A surface that mixes exposed hydrophobic side chains with positive charges poses a double problem: a binder must shield the former from water while offering polar partners to the latter. The site considered here, on a DUF5678 domain-containing protein from Chloroflexota, was of this kind, with phenylalanine and leucine lying among histidine, arginine and lysine. The binder was a nanobody.

Target sequence: MGLQKIQAETVITLQTDLTQDLKKLAACQRVPPDEIVTIALRRYMRQLQEQKIQKEAKSFRAMHTELVKQYQGQVVAIHEGQVVDHDEDFTALHRRVRKRFGHTAVLLRRVGPDPERVLTFRSPRFERGGA

Starting nanobody: QVQLVESGGGSVQAGGSLRLSCAASGSIFRFDIMGWYRQAPGKQRELVAAISDDGYTDYADFVKGRFTISRDNAKNTVYLQMNSLKPEDTAVYYCKAIEDLDDDSDETENYWGQGTQVTVSS

A model of the two together, with the target as the first chain:
Amino acid sequence: MGLQKIQAETVITLQTDLTQDLKKLAACQRVPPDEIVTIALRRYMRQLQEQKIQKEAKSFRAMHTELVKQYQGQVVAIHEGQVVDHDEDFTALHRRVRKRFGHTAVLLRRVGPDPERVLTFRSPRFERGGA
Amino acid sequence: QVQLVESGGGSVQAGGSLRLSCAASGSIFRFDIMGWYRQAPGKQRELVAAISDDGYTDYADFVKGRFTISRDNAKNTVYLQMNSLKPEDTAVYYCKAIEDLDDDSDETENYWGQGTQVTVSS
């Protein structure tokens, strides 16, 4: 919850055996240890965010009949199973949600007549760029 | 100063696929939202898909899972994979990018490409 942006580094203490494994891996791959940790942590955080989005998507599907009555054609923001914001304009909604929730994953979903879009709604980044 | 250049349009038979690309050039590399709009003759320009820099997406209802938007932030490039194309998809497709100019205001800057024609014949 830092309100100040003066930190360039964060110090974290690891268990000794993990530190040894990290050093060994870094030497083997010829990559700095902090780069390995950064990549691994970003992947883990992304996985947690995807799990939360899947949970919120279940809430969206469960609420869909009521959402259509109130918000059809709008994008809704769902957090902890509740509609916390909505807008016809995806851009405006995304901006407010980013400011309010920061790093916390929030589902943004346009309310259409079909509760299940059979598609490709996913966080596409590294799953596809891994090649 | 910012230019959006679309590519990948063309003619295809119904049921076919196309992949649109839109590369942004200039000094600005942090577009909050990139997306695709389309306009058929005699119709209003309409959203097809949008994607945020952190991966949130929005799709128009008519897409129905046929199109997939993606982006490569390092290249400032947005893509639209269009599958199962129908004659109704015939339109000029425009790339759009949105820059948030100020965290404390609602001030944004919108950029549009020149458009690329997509024609789907039966």

All structures and binding outcomes were computed, not measured, and reflect a model's prediction of each variant's interface. Residues are numbered sequentially along each chain, without an antibody numbering scheme. Each round edited the template, meaning the best design up to that point.

The first round put isoleucine in place of Ala50, a residue of the binder's CDR2 loop that rested against the target's Phe90. According to the structural model, the edit greatly decreased binding. No reliable pose emerged, so new contacts could not be read, but the branched side chain probably needed more room than the aromatic ring allowed. Alanine stayed.

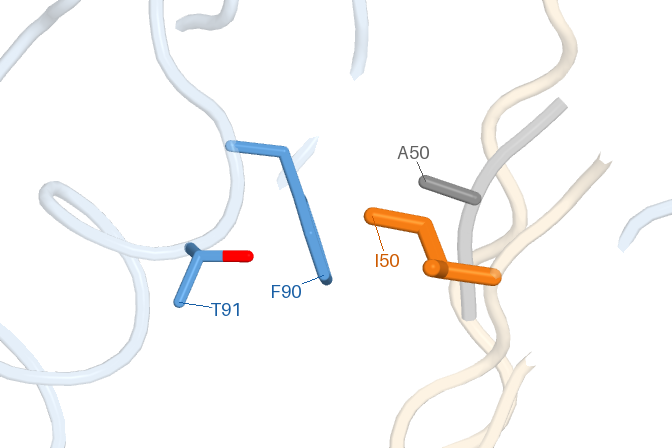
Isoleucine (orange) in place of Ala50 (gray), with the target's Phe90 and Thr91 (blue). Dashes in these pictures mark polar contacts in a single prediction; the text goes by what most predictions agree on, which may be fewer bonds.

Round two tried phenylalanine in place of Asp100, in CDR3, which lay against the target's Arg95 and formed a salt bridge with it. One would expect this variant to bind about as tightly as the template. The ring met target residues Thr91 and Arg95, and the backbone of the binder's Glu107 gained a hydrogen bond to Arg95. These gains may simply have offset the lost salt bridge, and the template was unchanged.

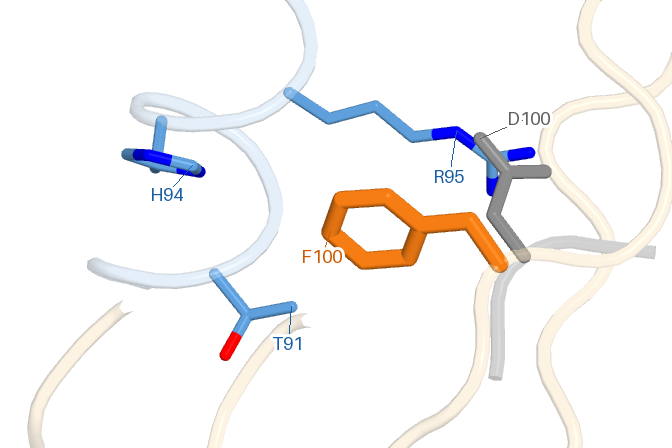
Phenylalanine in place of Asp100, with the target's Thr91, His94 and Arg95.

Next came asparagine in place of Tyr56. This CDR2 tyrosine touched the target's Phe90, His94, Val106 and Leu108 and hydrogen-bonded to the Val106 backbone. Relative to the template, the edit strengthened the predicted association. Asn56 contacted Phe90, Leu107 and Leu108 and bonded to the backbones of both Val106 and Leu108. A short amide can both donate and accept hydrogen bonds, which likely suited this stretch of exposed main chain.

The pose also shifted. Binder residues Gln81 and Asn83 reached the target's Phe121, and binder Asp106 paired with target Lys99. Meanwhile the binder's Ser52 and Asp54 lost their hydrogen bonds to His94, and its Ile98 left target Thr91. The Asn56 variant became the template.

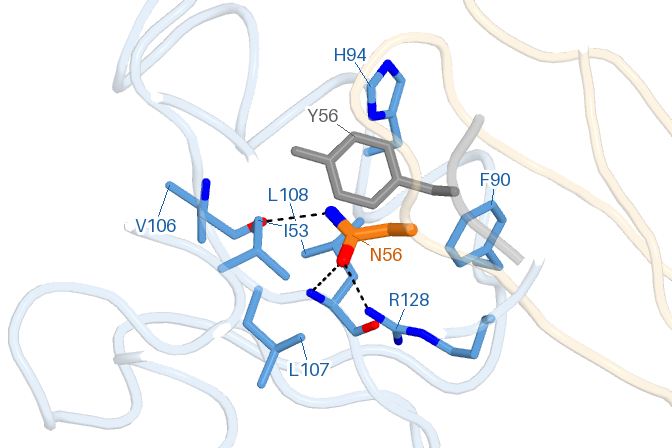
Asparagine in place of Tyr56, with target residues including Phe90, His94, Val106, Leu107 and Leu108.

Round four set leucine in place of Asn56, exchanging the amide that bonded to the target backbone for a hydrocarbon of similar size. With leucine present, modelled binding fell. It still touched the target's Phe90 and Leu108, but the backbone bonds vanished and the pose moved. Since both tyrosine and leucine fared worse than asparagine, hydrogen bonding appeared to matter more here than hydrophobic bulk. Asn56 was retained.

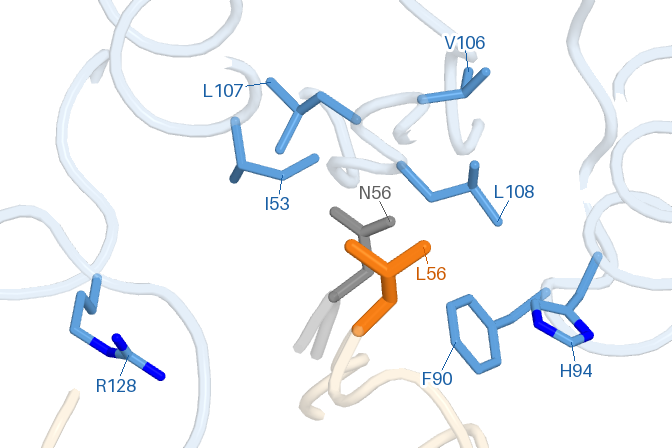
Leucine in place of Asn56, with target residues including Phe90, Val106, Leu107 and Leu108.

Valine in place of Ile33 shortened a CDR1 side chain that contacted the target's Thr91 and His94. The variant's computed affinity came out about even with the template's. In a shifted pose, valine touched both residues and Phe90 as well, suggesting that either branched side chain could cover this patch. The edit was not kept.

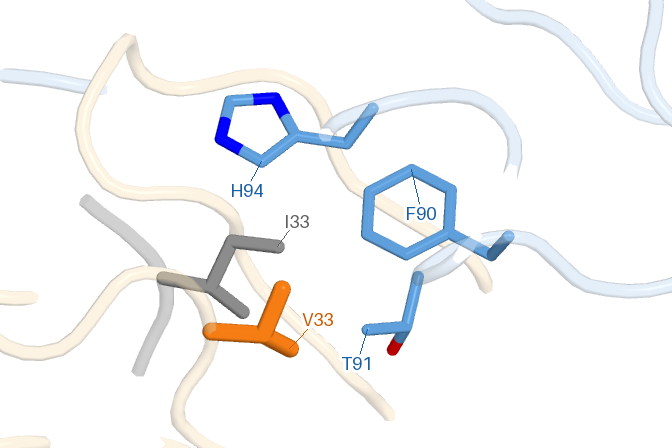
Valine in place of Ile33, with the target's Phe90, Thr91 and His94.

Round six introduced proline in place of Asp104, a CDR3 residue without lasting target contact. According to the model, binding was essentially unaffected. Proline likewise found no partner, and its restriction of the backbone seemed to bring no advantage, so aspartate remained.

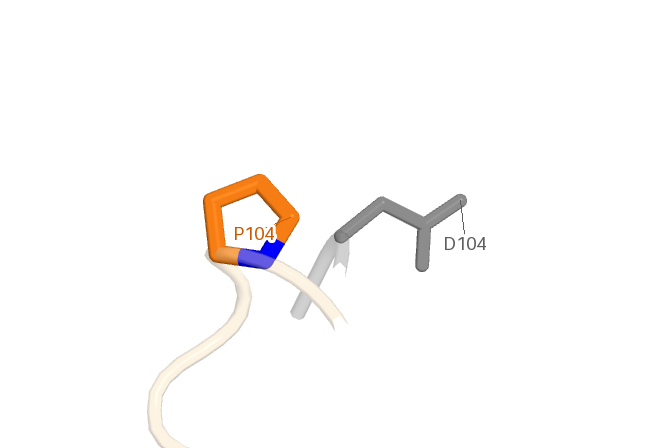
Proline in place of Asp104, with the earlier binder superimposed on the new pose and no target residue near enough to draw.

Tryptophan in place of Tyr59 enlarged a CDR2 ring that only grazed the target's Arg110 and Gly129. This variant would be expected to bind about as well as the template. The pose moved and tryptophan merely brushed target Arg117, so its extra surface apparently went unused. Tyrosine stayed.

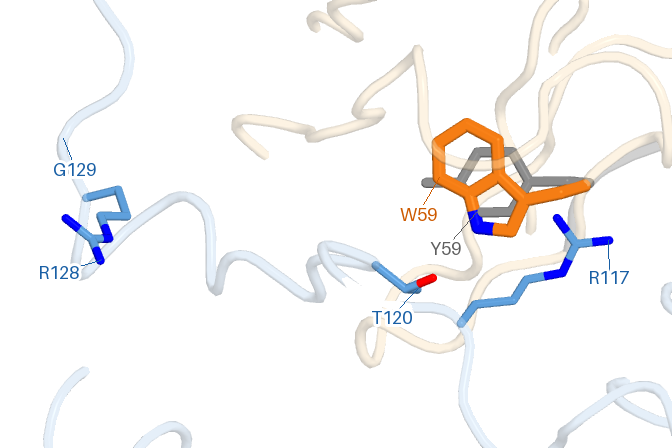
Tryptophan in place of Tyr59, with the target's Arg117, Thr120, Arg128 and Gly129.

Round eight put serine in place of Asp58, a CDR2 residue that leaned on the target's Phe90 and formed a salt bridge with its Arg110. The edit sharply weakened the predicted association. Serine still touched Phe90, but the salt bridge was gone and the pose shifted. A short, neutral side chain probably could not replace the charge pairing that held this part of the loop, and Asp58 was kept.

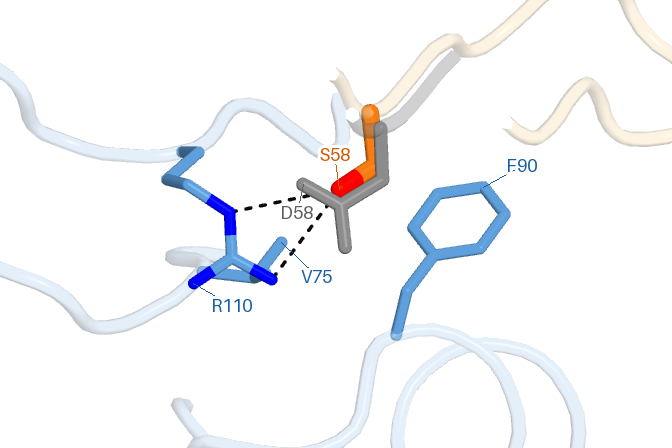
Serine in place of Asp58, with the target's Val75, Phe90 and Arg110.

Glutamate in place of Asp102 lengthened a CDR3 residue that had no stable target contact in this template. With glutamate there, computed binding stayed level, and the edit was set aside. The longer acid gained no partner. The binder's Gln81 and Asn83 lost their hold on target Phe121, as they had in both neutral and unfavorable rounds, which suggested that those contacts contributed little.

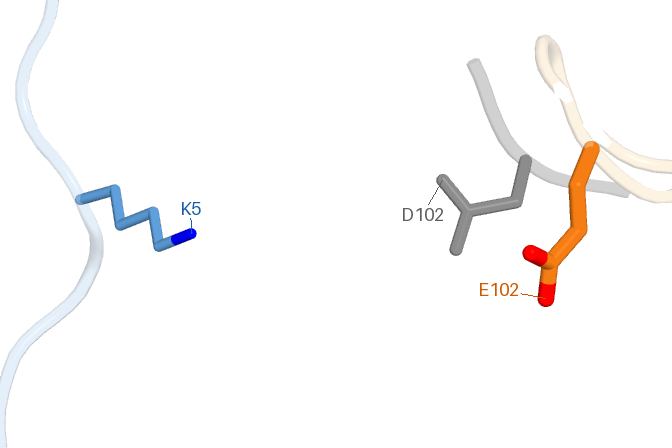
Glutamate in place of Asp102, with the target's Lys5.

Round ten tested valine in place of Ile51, a CDR2 residue in glancing contact with the target's Phe90 and Arg128. Predicted affinity came out roughly even. The pose shifted and valine made no persistent contact, implying that those marginal touches were dispensable. The template stood.

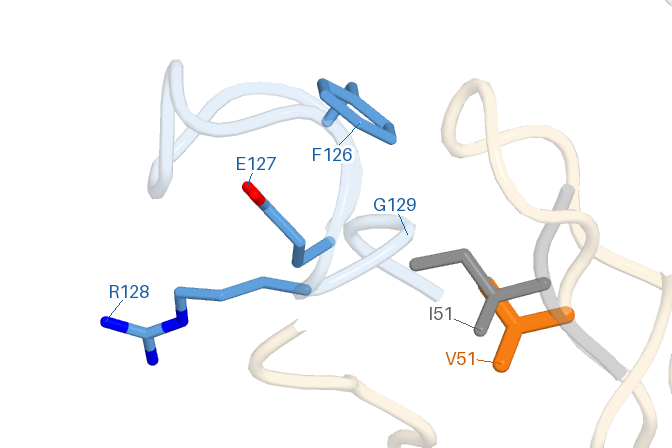
Valine in place of Ile51, with the target's Phe126, Glu127, Arg128 and Gly129.

Round eleven returned to phenylalanine in place of Asp100, now on the Asn56 template, where the aspartate had no consistent target contact. According to the structural model, the edit increased binding. In a shifted pose, the ring lay against the target's helical residues Thr91, His94 and Arg95. The binder's Asp53 gained a hydrogen bond to His94 and its Glu107 backbone bonded to Arg95, while the Phe121 contacts disappeared.

In round two this edit had cost a salt bridge, whereas here the aspartate had none to lose and the ring also reached His94. That difference plausibly explained the gain, and it illustrated how an edit's value can depend on its background. The design with Asn56 and Phe100 became the template.

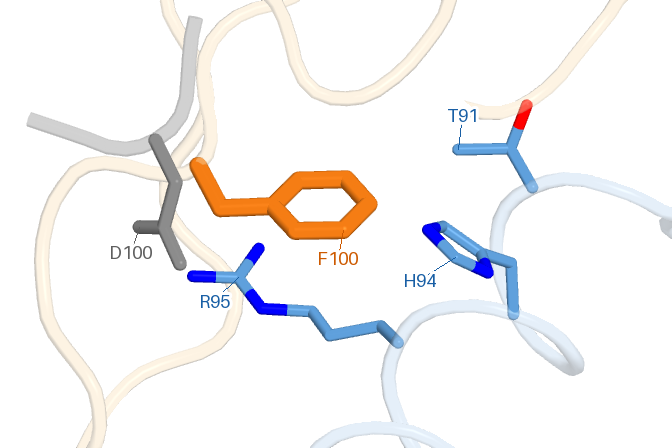
Phenylalanine in place of Asp100, with the target's Thr91, His94 and Arg95 and the earlier binder superimposed on the new pose.

Valine in place of Asp102 altered a residue whose backbone now hydrogen-bonded to the target's Arg95. One would expect this variant to bind far more weakly than the template, and it was discarded. The model gave no dependable pose, so contacts could not explain the loss. Because glutamate had been tolerated on the previous template, valine may have removed a useful negative charge or distorted the loop through its branching.

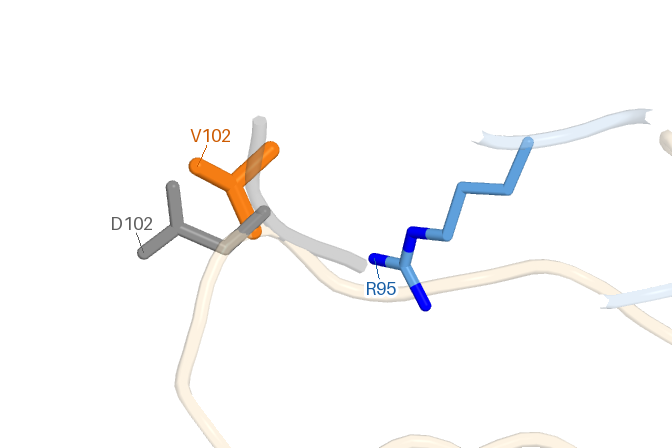
Valine in place of Asp102, with the variant superimposed on the template's pose beside the target's Arg95.

Round thirteen put glycine in place of Tyr59, which by then rested against the target's Arg117. The edit did not appreciably alter the modelled association and was not adopted. The pose moved, and glycine held no regular contact. With both tryptophan and glycine tolerated, this side chain seemed to carry little of the interface.

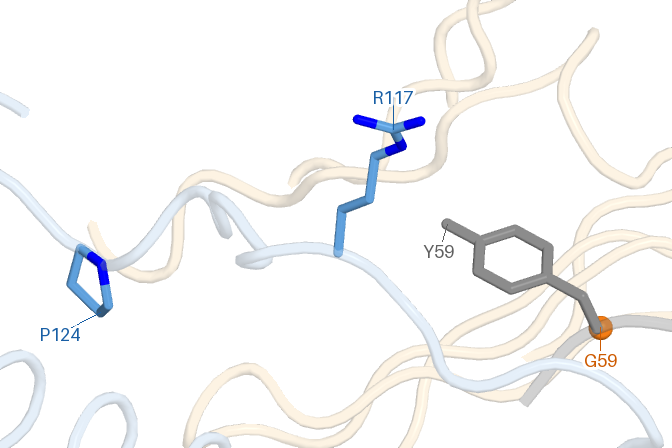
Glycine in place of Tyr59, with the target's Arg117 and Pro124.

Glutamate in place of Asp103 changed a CDR3 residue whose backbone bonded to the target's Lys99. With the longer acid, predicted binding held steady. Glutamate only skimmed Lys99, so the bond was perhaps minor, or the preserved charge sufficient. Aspartate remained.

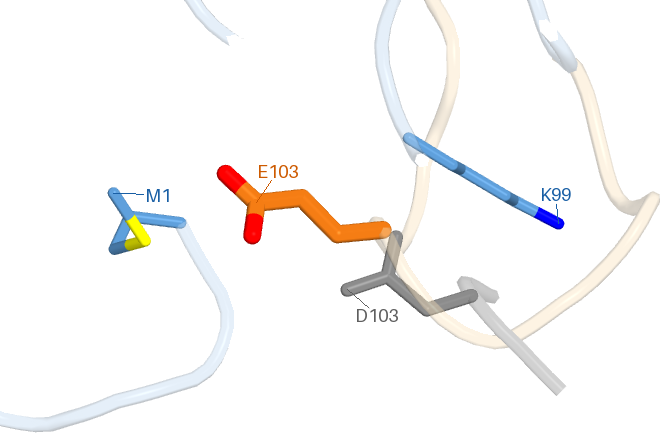
Glutamate in place of Asp103, with the target's Met1 and Lys99.

Glutamine in place of Glu107 neutralized a CDR3 residue that bonded through its backbone to the target's Arg95. Computed affinity came out about even, leaving the template unchanged. The bond survived a shift in pose, presumably because it did not depend on the side chain's charge.

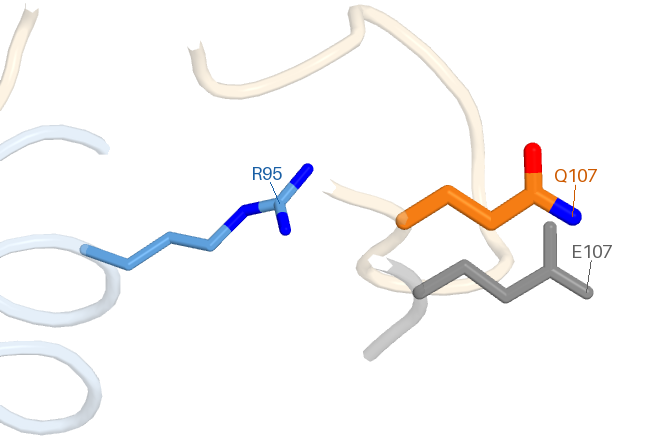
Glutamine in place of Glu107, with the target's Arg95.

Round sixteen set proline in place of Thr57, a CDR2 residue that lightly touched the target's Phe90 and Leu108. According to the model, binding was about the same. The pose adjusted and proline settled against target Arg109, apparently trading one minor interaction for another. Threonine was retained.

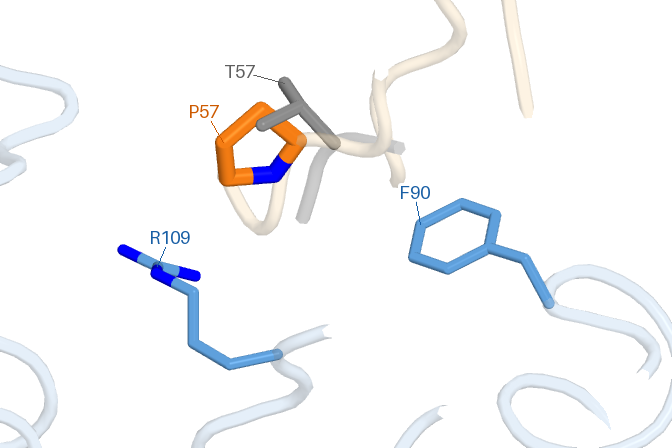
Proline in place of Thr57, with the target's Phe90 and Arg109.

The best design therefore carried asparagine in place of Tyr56 and phenylalanine in place of Asp100. Its interface was modelled with confidence, and it was predicted to bind far better than the starting nanobody.

Final nanobody: QVQLVESGGGSVQAGGSLRLSCAASGSIFRFDIMGWYRQAPGKQRELVAAISDDGNTDYADFVKGRFTISRDNAKNTVYLQMNSLKPEDTAVYYCKAIEFLDDDSDETENYWGQGTQVTVSS

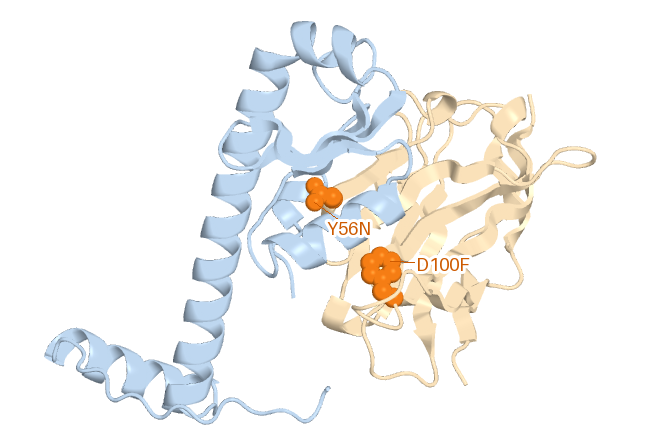
The whole final complex, with the target in pale blue, the binder in pale orange, and the Asn56 and Phe100 side chains as orange spheres.

Against this target, the predictions favored a binder that surrounded Phe90 with compact side chains: alanine at binder position 50, isoleucine or valine at 33, and asparagine at 56, where the amide could bond to the target backbone at Val106 and Leu108. With Asn56 present, they also favored phenylalanine at 100, against the target helix. Acidic residues complemented this packing, most clearly Asp58 opposite target Arg110. The binder's Asp32 and Asp53 paired with target Arg98, although neither was varied, and the CDR3 backbone engaged Arg95 and Lys99.

Binder positions 51, 57, 59, 103, 104 and 107 tolerated the edits tried but gained nothing from them. The changes to avoid, by these predictions, were added bulk at 50, a purely hydrophobic side chain at 56, loss of the acid at 58, and a branched hydrophobic residue in place of the acid at 102.